How does a small protein grip a surface where greasy side chains lie among charged ones? This site mixes leucine and valine with arginine, acidic residues and exposed backbone, so a binder must cover nonpolar surface without stranding polar groups. Our target is the CRISPR-associated protein Cas2 from Alphaproteobacteria.

Target sequence: MAYFMINYDLEKSKDYQKLITELERLGAAKAALSSWFVELDNTTSEVRDHLSGFVDDDDILIVTAFITKPRYTRMKTPGHNWLNDRFN

Our starting 84-residue minibinder: GPSVREQIAEIWAAKQALLRRAGFAGNIRVPVPKTPAYLRELLEANERFARGKLEEYRDDPEMAALIRELLAMVREMLRLAEQL

A model of the two together, with the target as the first chain:
Amino acid sequence: MAYFMINYDLEKSKDYQKLITELERLGAAKAALSSWFVELDNTTSEVRDHLSGFVDDDDILIVTAFITKPRYTRMKTPGHNWLNDRFN
Amino acid sequence: GPSVREQIAEIWAAKQALLRRAGFAGNIRVPVPKTPAYLRELLEANERFARGKLEEYRDDPEMAALIRELLAMVREMLRLAEQL
Repeated sequence: MAYFMINYDLEKSKDYQKLITELERLGAAKAALSSWFVELDNTTSEVRDHLSGFVDDDDILIVTAFITKPRYTRMKTPGHNWLNDRFN
Repeated sequence: GPSVREQIAEIWAAKQALLRRAGFAGNIRVPVPKTPAYLRELLEANERFARGKLEEYRDDPEMAALIRELLAMVREMLRLAEQL
């Protein structure tokens, strides 16, 4: 079981509902406009390969596994709560 | 008899198998959430997912039947989670 931060930068501001719907199905927590946290029992490559099917080939998708609590100045409430539930 | 947590875990495993059979999960493995609040939030998100898929596949009776099974499993786990 591992923690991942998902970051994307989508070439067009259209139709990202497929990715968002999948992140929501996985229980991901929105941390910023294009950043989510998720907990999965997978390798980083497996997560990337899976989520790549929900974006276009020219879209940016970054999957980062992490162990140490991220530090931040501001965060959307779901991401803030997600971190506190797991690191406190 | 099995605890509420054990009943949820059993249905969770069946849900994961159904998602793979329907082609929705790939090899993604979501752990059962440990806190009741996170469990409820995740199950509510999965209920919304299943309702959306049911509308998408309303002209596909076999897929719609699988999605109704998924929705029933999620709703039963939501009911069980109320006891946590």

Every structure and binding outcome here is a computer prediction, not a measurement.

At the start, a binder loop from Phe24 to Pro31 runs across the site, while the binder's second helix meets target Thr21 and Arg25. We compare each mutant with the reference, the best design so far, and carry its mutations forward only if it does better.

## Leu42Pro

With Leu42Pro installed, the binder is predicted to be inferior. This second-helix leucine only grazes target Arg25, Leu26 and Gly27. Proline settles against Gly27, and binder Ala45 meets target Glu24, but proline's tendency to disrupt helices may outweigh that packing.

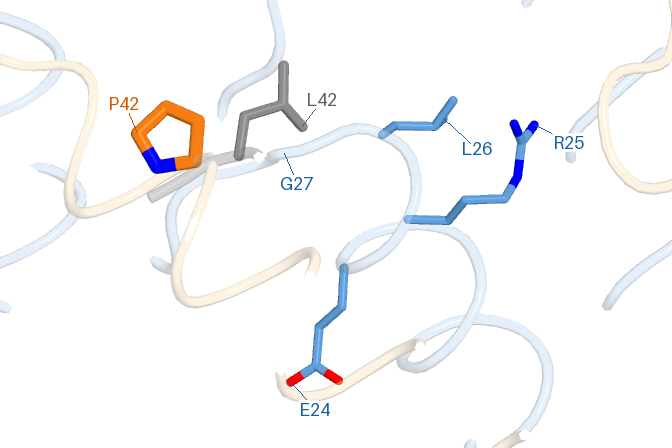
Leu42Pro near target Glu24 through Gly27, with the old side chain gray, the new one orange and target residues blue. Throughout, dashed lines are the polar contacts of just the one model drawn; some don't hold up in repeat predictions, and the text doesn't count them.

## Phe49Leu

Following Phe49Leu, the complex shows impaired predicted binding. Further along that helix, phenylalanine rests on target Thr21 and Arg25. Leucine keeps only Arg25 and perhaps covers it less well. A new hydrogen bond from binder Asn27 to target Glu46 does not compensate.

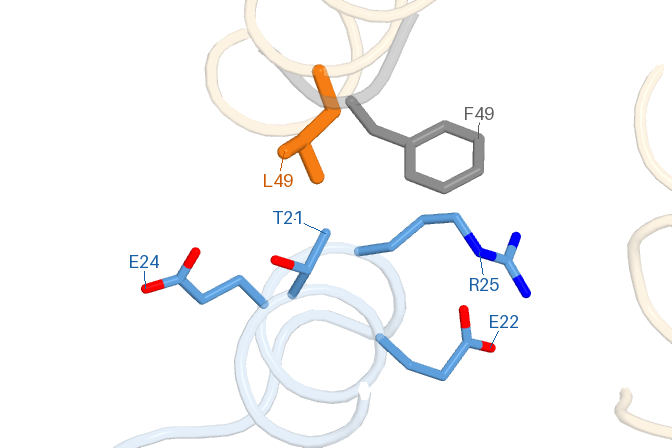
Phe49Leu beside target Thr21, Glu22, Glu24 and Arg25.

## Pro31Asn

We change the loop with Pro31Asn, and the computed outcome is a steep decline. Proline nestles against target Met1, Glu39 and Leu40, whereas asparagine retains only Met1. Binder Val30 also loses Leu40, suggesting that the rigid ring both fills this spot and positions the loop.

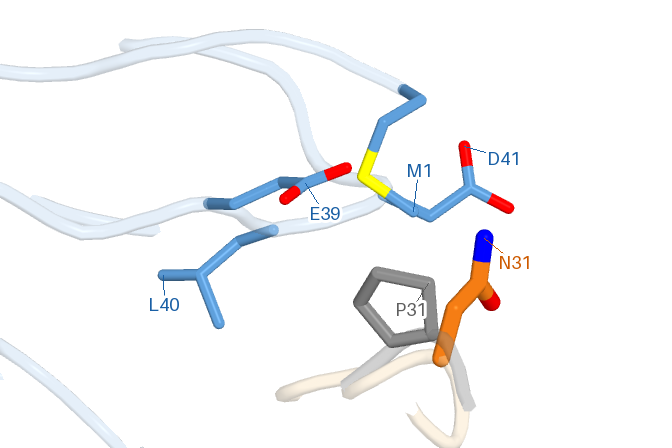
Pro31Asn beside target Met1, Glu39, Leu40 and Asp41.

## Phe24Tyr and Ala25Asn

With Phe24Tyr and Ala25Asn installed, we expect a far inferior binder. It sits differently on the target: the backbone hydrogen bond from position 24 to target Arg25 disappears, tyrosine lies against target Met1 and Glu39, and the asparagine's backbone bonds to Glu39. We cannot assign the shift to either loop mutation alone.

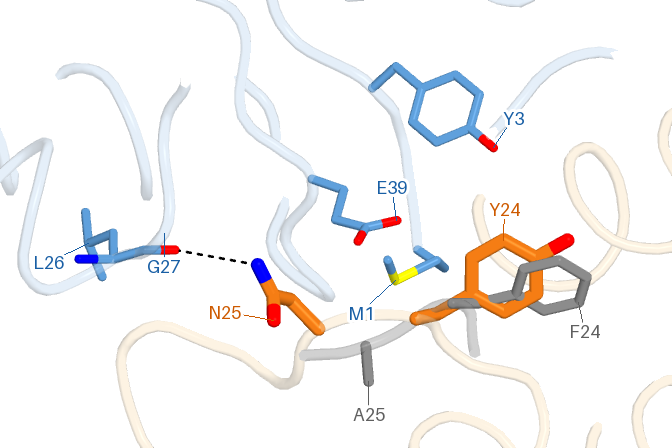
Phe24Tyr and Ala25Asn near target Met1 and Glu39, with the old binder laid onto the new pose.

## Tyr38Arg and Leu66Lys

Following Tyr38Arg and Leu66Lys, the complex shows improved predicted binding. In the second helix, tyrosine only skims target Trp82 and Arg86. Arginine forms a salt bridge with target Asp85, hydrogen-bonds to its backbone, and leans on Arg86 despite their like charges.

Position 66, in the third helix, has no lasting target contact before or after. Arginine is therefore the likelier contributor, though it is not tested alone. Both mutations enter the reference.

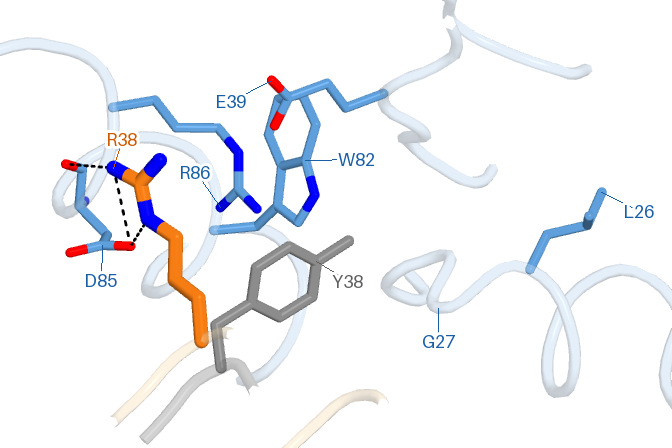
Tyr38Arg near target Trp82, Asp85 and Arg86.

## Phe49Tyr and Gln83Glu

Next come Phe49Tyr and Gln83Glu, and the modelled outcome is a large decline. Tyrosine preserves the packing against target Thr21 and Arg25, and neither residue at binder position 83 engages the target steadily. Elsewhere, binder Arg38 loses its bonds to target Asp85. That may matter, but we cannot tell which mutation causes it.

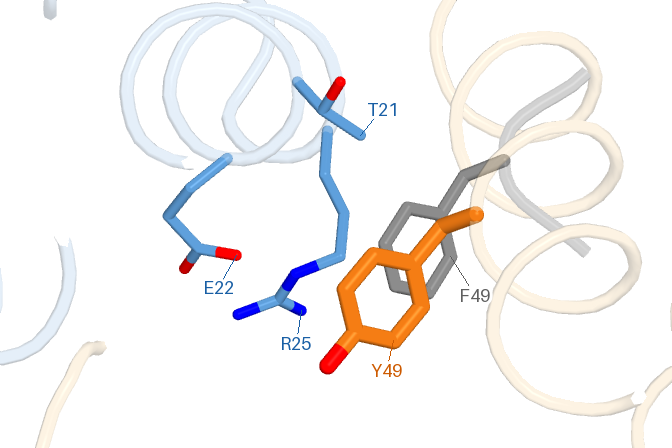
Phe49Tyr beside target Thr21, Glu22 and Arg25.

## Ile28Gln

With Ile28Gln installed, the binder is predicted to be much poorer. This loop isoleucine sits among target Leu26, Leu40, Val47 and His50. The mutant cannot be placed reliably, so we can only infer that a polar amide suits this largely greasy patch badly.

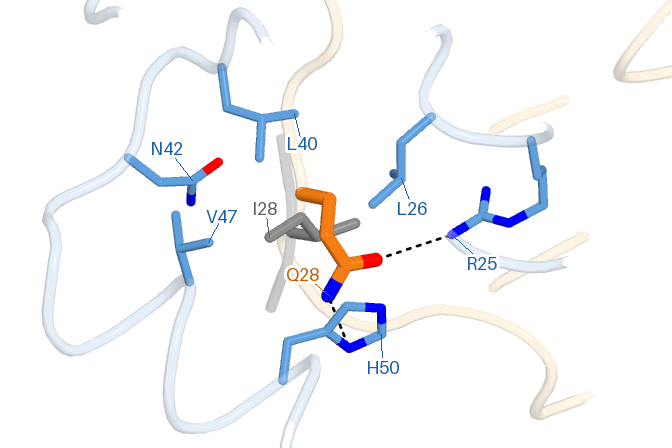
Ile28Gln near target Leu26, Leu40, Val47 and His50.

## Phe49Met

Following Phe49Met, computed binding is severely impaired. Methionine keeps target Arg25 and trades Thr21 for Glu24. A flexible chain may support the arginine less well than a flat ring, although the contacts hardly explain so large a drop.

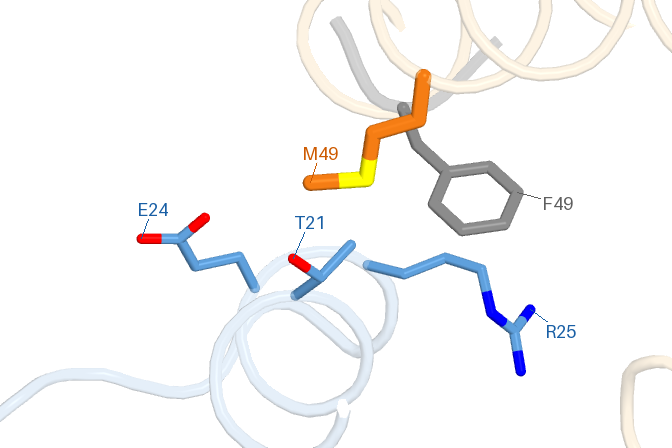
Phe49Met beside target Thr21, Glu24 and Arg25.

## Ile28Val and Arg29Asn

The loop now takes Ile28Val and Arg29Asn, and the predicted outcome is a decline. The smaller valine touches target Asn42 and His50 but gives up Leu26, Leu40 and Val47. Asparagine preserves arginine's hydrogen bonds to target Asp41 and Asn42, but not its salt bridge to Glu46. Either loss could be responsible.

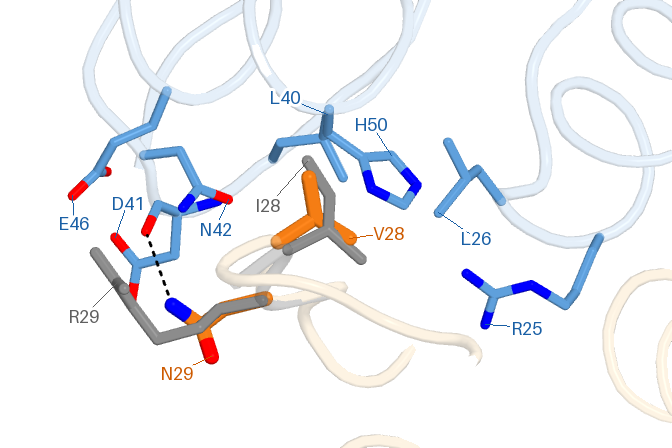
Ile28Val and Arg29Asn near target Leu40, Asp41, Asn42, Glu46 and His50.

## Gly26Phe and Phe49Leu

With Gly26Phe and Phe49Leu installed, we expect a far weaker binder. The loop glycine brushes target His50, while its replacement finds no stable partner. Leucine again holds only target Arg25, and binder Arg38 loses its hydrogen bond to target Asp85. Leucine is already unfavorable alone, and removing a flexible glycine may add strain.

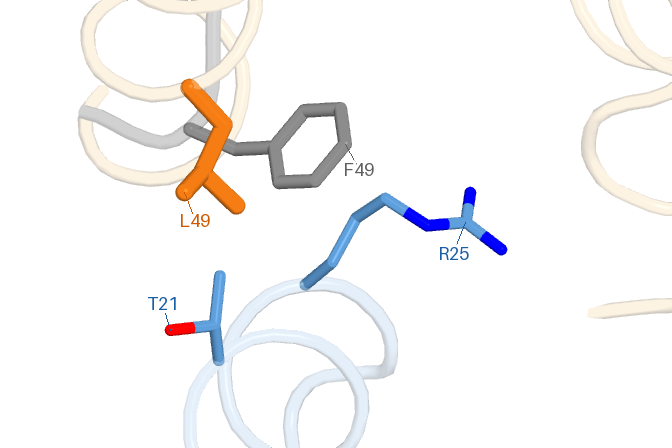
Phe49Leu beside target Thr21 and Arg25.

## Phe24Met and Pro31Lys

Following Phe24Met and Pro31Lys, the modelled complex shows impaired binding. Position 24 loses its backbone hydrogen bond to target Arg25. Lysine keeps target Met1 and forms a salt bridge with Glu39, but abandons Leu40. The new charge pairing apparently cannot cover the combined losses.

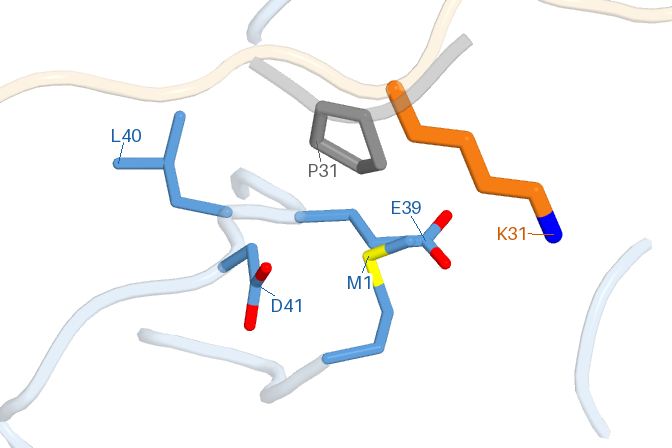
Pro31Lys beside target Met1, Glu39, Leu40 and Asp41.

## Val30Asp

We make the loop mutation Val30Asp, and predicted binding falls sharply. Valine lightly touches target Leu26 and Leu40, while aspartate pairs with target Arg25. Meanwhile, binder Ile28 loses both leucines, and binder Asn27 its backbone bond to target Asn42. The charge probably unsettles the loop.

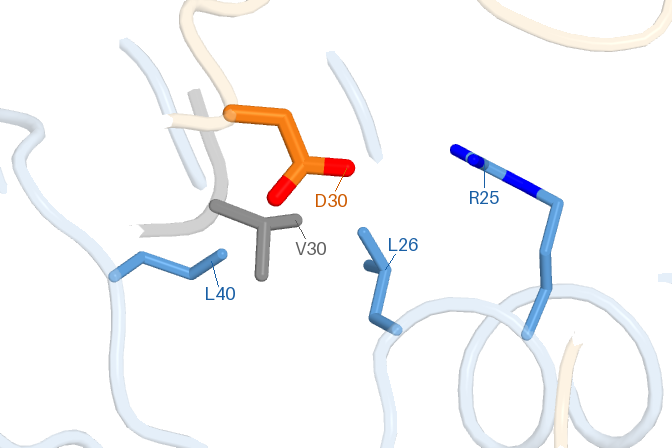
Val30Asp beside target Arg25, Leu26 and Leu40.

## Pro31His and Asn46Asp

With Pro31His and Asn46Asp installed, the binder is computed to be far inferior, and its placement is uncertain. The proline that fits against target Met1, Glu39 and Leu40 is gone. So is the second-helix amide that bonds to target Arg25's backbone, and aspartate cannot replace it as a hydrogen-bond donor. Both changes may contribute.

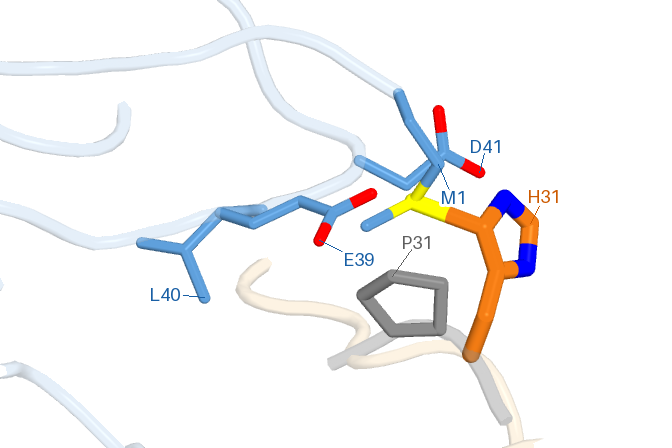
Pro31His near target Met1, Glu39, Leu40 and Asp41.

## Ala45Tyr

Following Ala45Tyr, the complex shows greatly impaired predicted binding. Both residues make only glancing contact with target Glu24, but binder Arg38 loses its hydrogen bond to target Asp85 and its packing against Arg86. Perhaps the added bulk shifts the second helix.

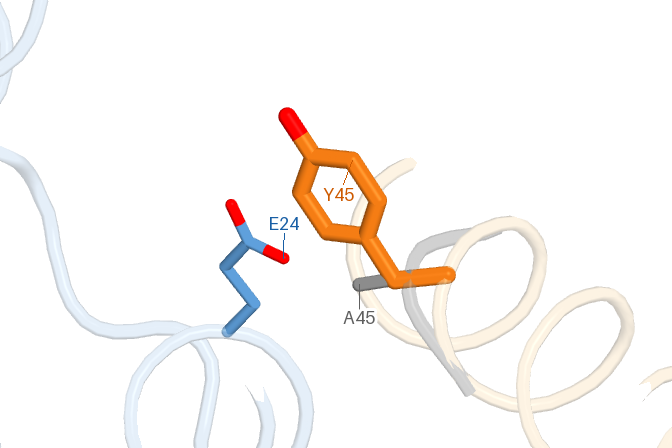
Ala45Tyr beside target Glu24.

## Ala25Thr

The loop receives Ala25Thr, and the computed outcome is an improvement. Alanine scarcely reaches target Arg25 and His50, whereas threonine hydrogen-bonds to Arg25. That bond plausibly outweighs the packing lost between binder Ile28 and target Leu26, and between binder Arg29 and target Asn42. Thr25 joins the reference.

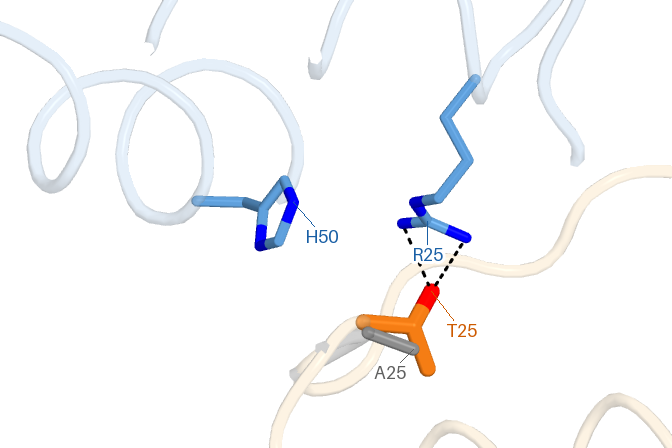
Ala25Thr beside target Arg25 and His50.

## Thr25Ser and Pro31Ser

With Thr25Ser and Pro31Ser installed, we expect a much poorer binder. Despite its hydroxyl, Ser25 fails to keep the hydrogen bond to target Arg25. Ser31 holds target Met1 but loses Glu39 and Leu40, as asparagine does there. Either could drive the decline.

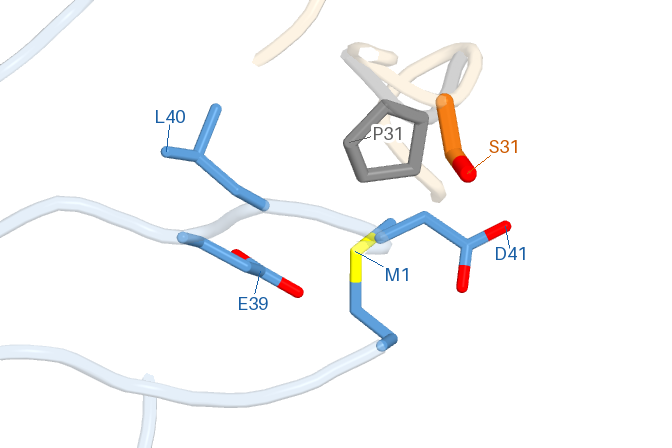
Pro31Ser beside target Met1, Glu39, Leu40 and Asp41.

## Phe49Trp

Following Phe49Trp, the complex shows improved predicted binding. Tryptophan lies against target Arg25 and gives up Thr21. Leucine does the same and fares worse, so the choice of partners cannot explain the gain. The broad indole may simply cover the arginine better. Trp49 enters the reference.

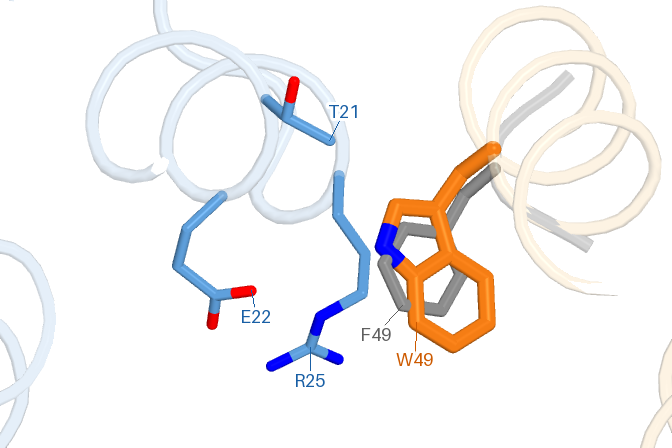
Phe49Trp beside target Thr21, Glu22 and Arg25.

## What this target wants

The best design carries Ala25Thr, Tyr38Arg, Phe49Trp and Leu66Lys. It is predicted to bind far better than the start, with a confidently modelled interface.

Final sequence: GPSVREQIAEIWAAKQALLRRAGFTGNIRVPVPKTPARLRELLEANERWARGKLEEYRDDPEMAAKIRELLAMVREMLRLAEQL

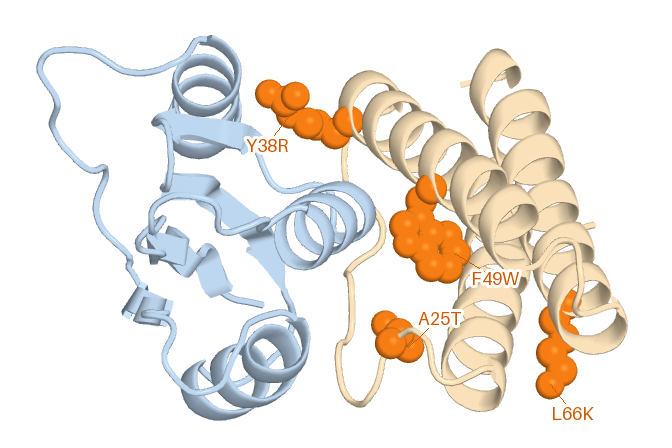
The final complex, with the target pale blue, the binder pale orange and side chains that differ from the start as orange spheres.

The predictions favor a binder loop with nonpolar anchors: Ile28 on target Leu40, Val47 and His50, and Pro31 on target Met1, Glu39 and Leu40, with an uncharged Val30 between them. Binder Asn27 and Arg29 hydrogen-bond along target Asp41 and Asn42, and Arg29 also pairs with target Glu46.

They also favor surrounding target Arg25, with hydrogen bonds from the binder's Phe24 backbone, Thr25 and Asn46, and a broad aromatic face at position 49. Binder Arg38 opposite target Asp85 looks useful too, although its gain comes together with Leu66Lys.

They discourage polar side chains at the loop's anchors, aspartate at binder position 30, leucine or methionine at 49, proline at 42 and a bulky tyrosine at 45. In these models, a new salt bridge does not pay when the loop's nonpolar packing is lost along the way.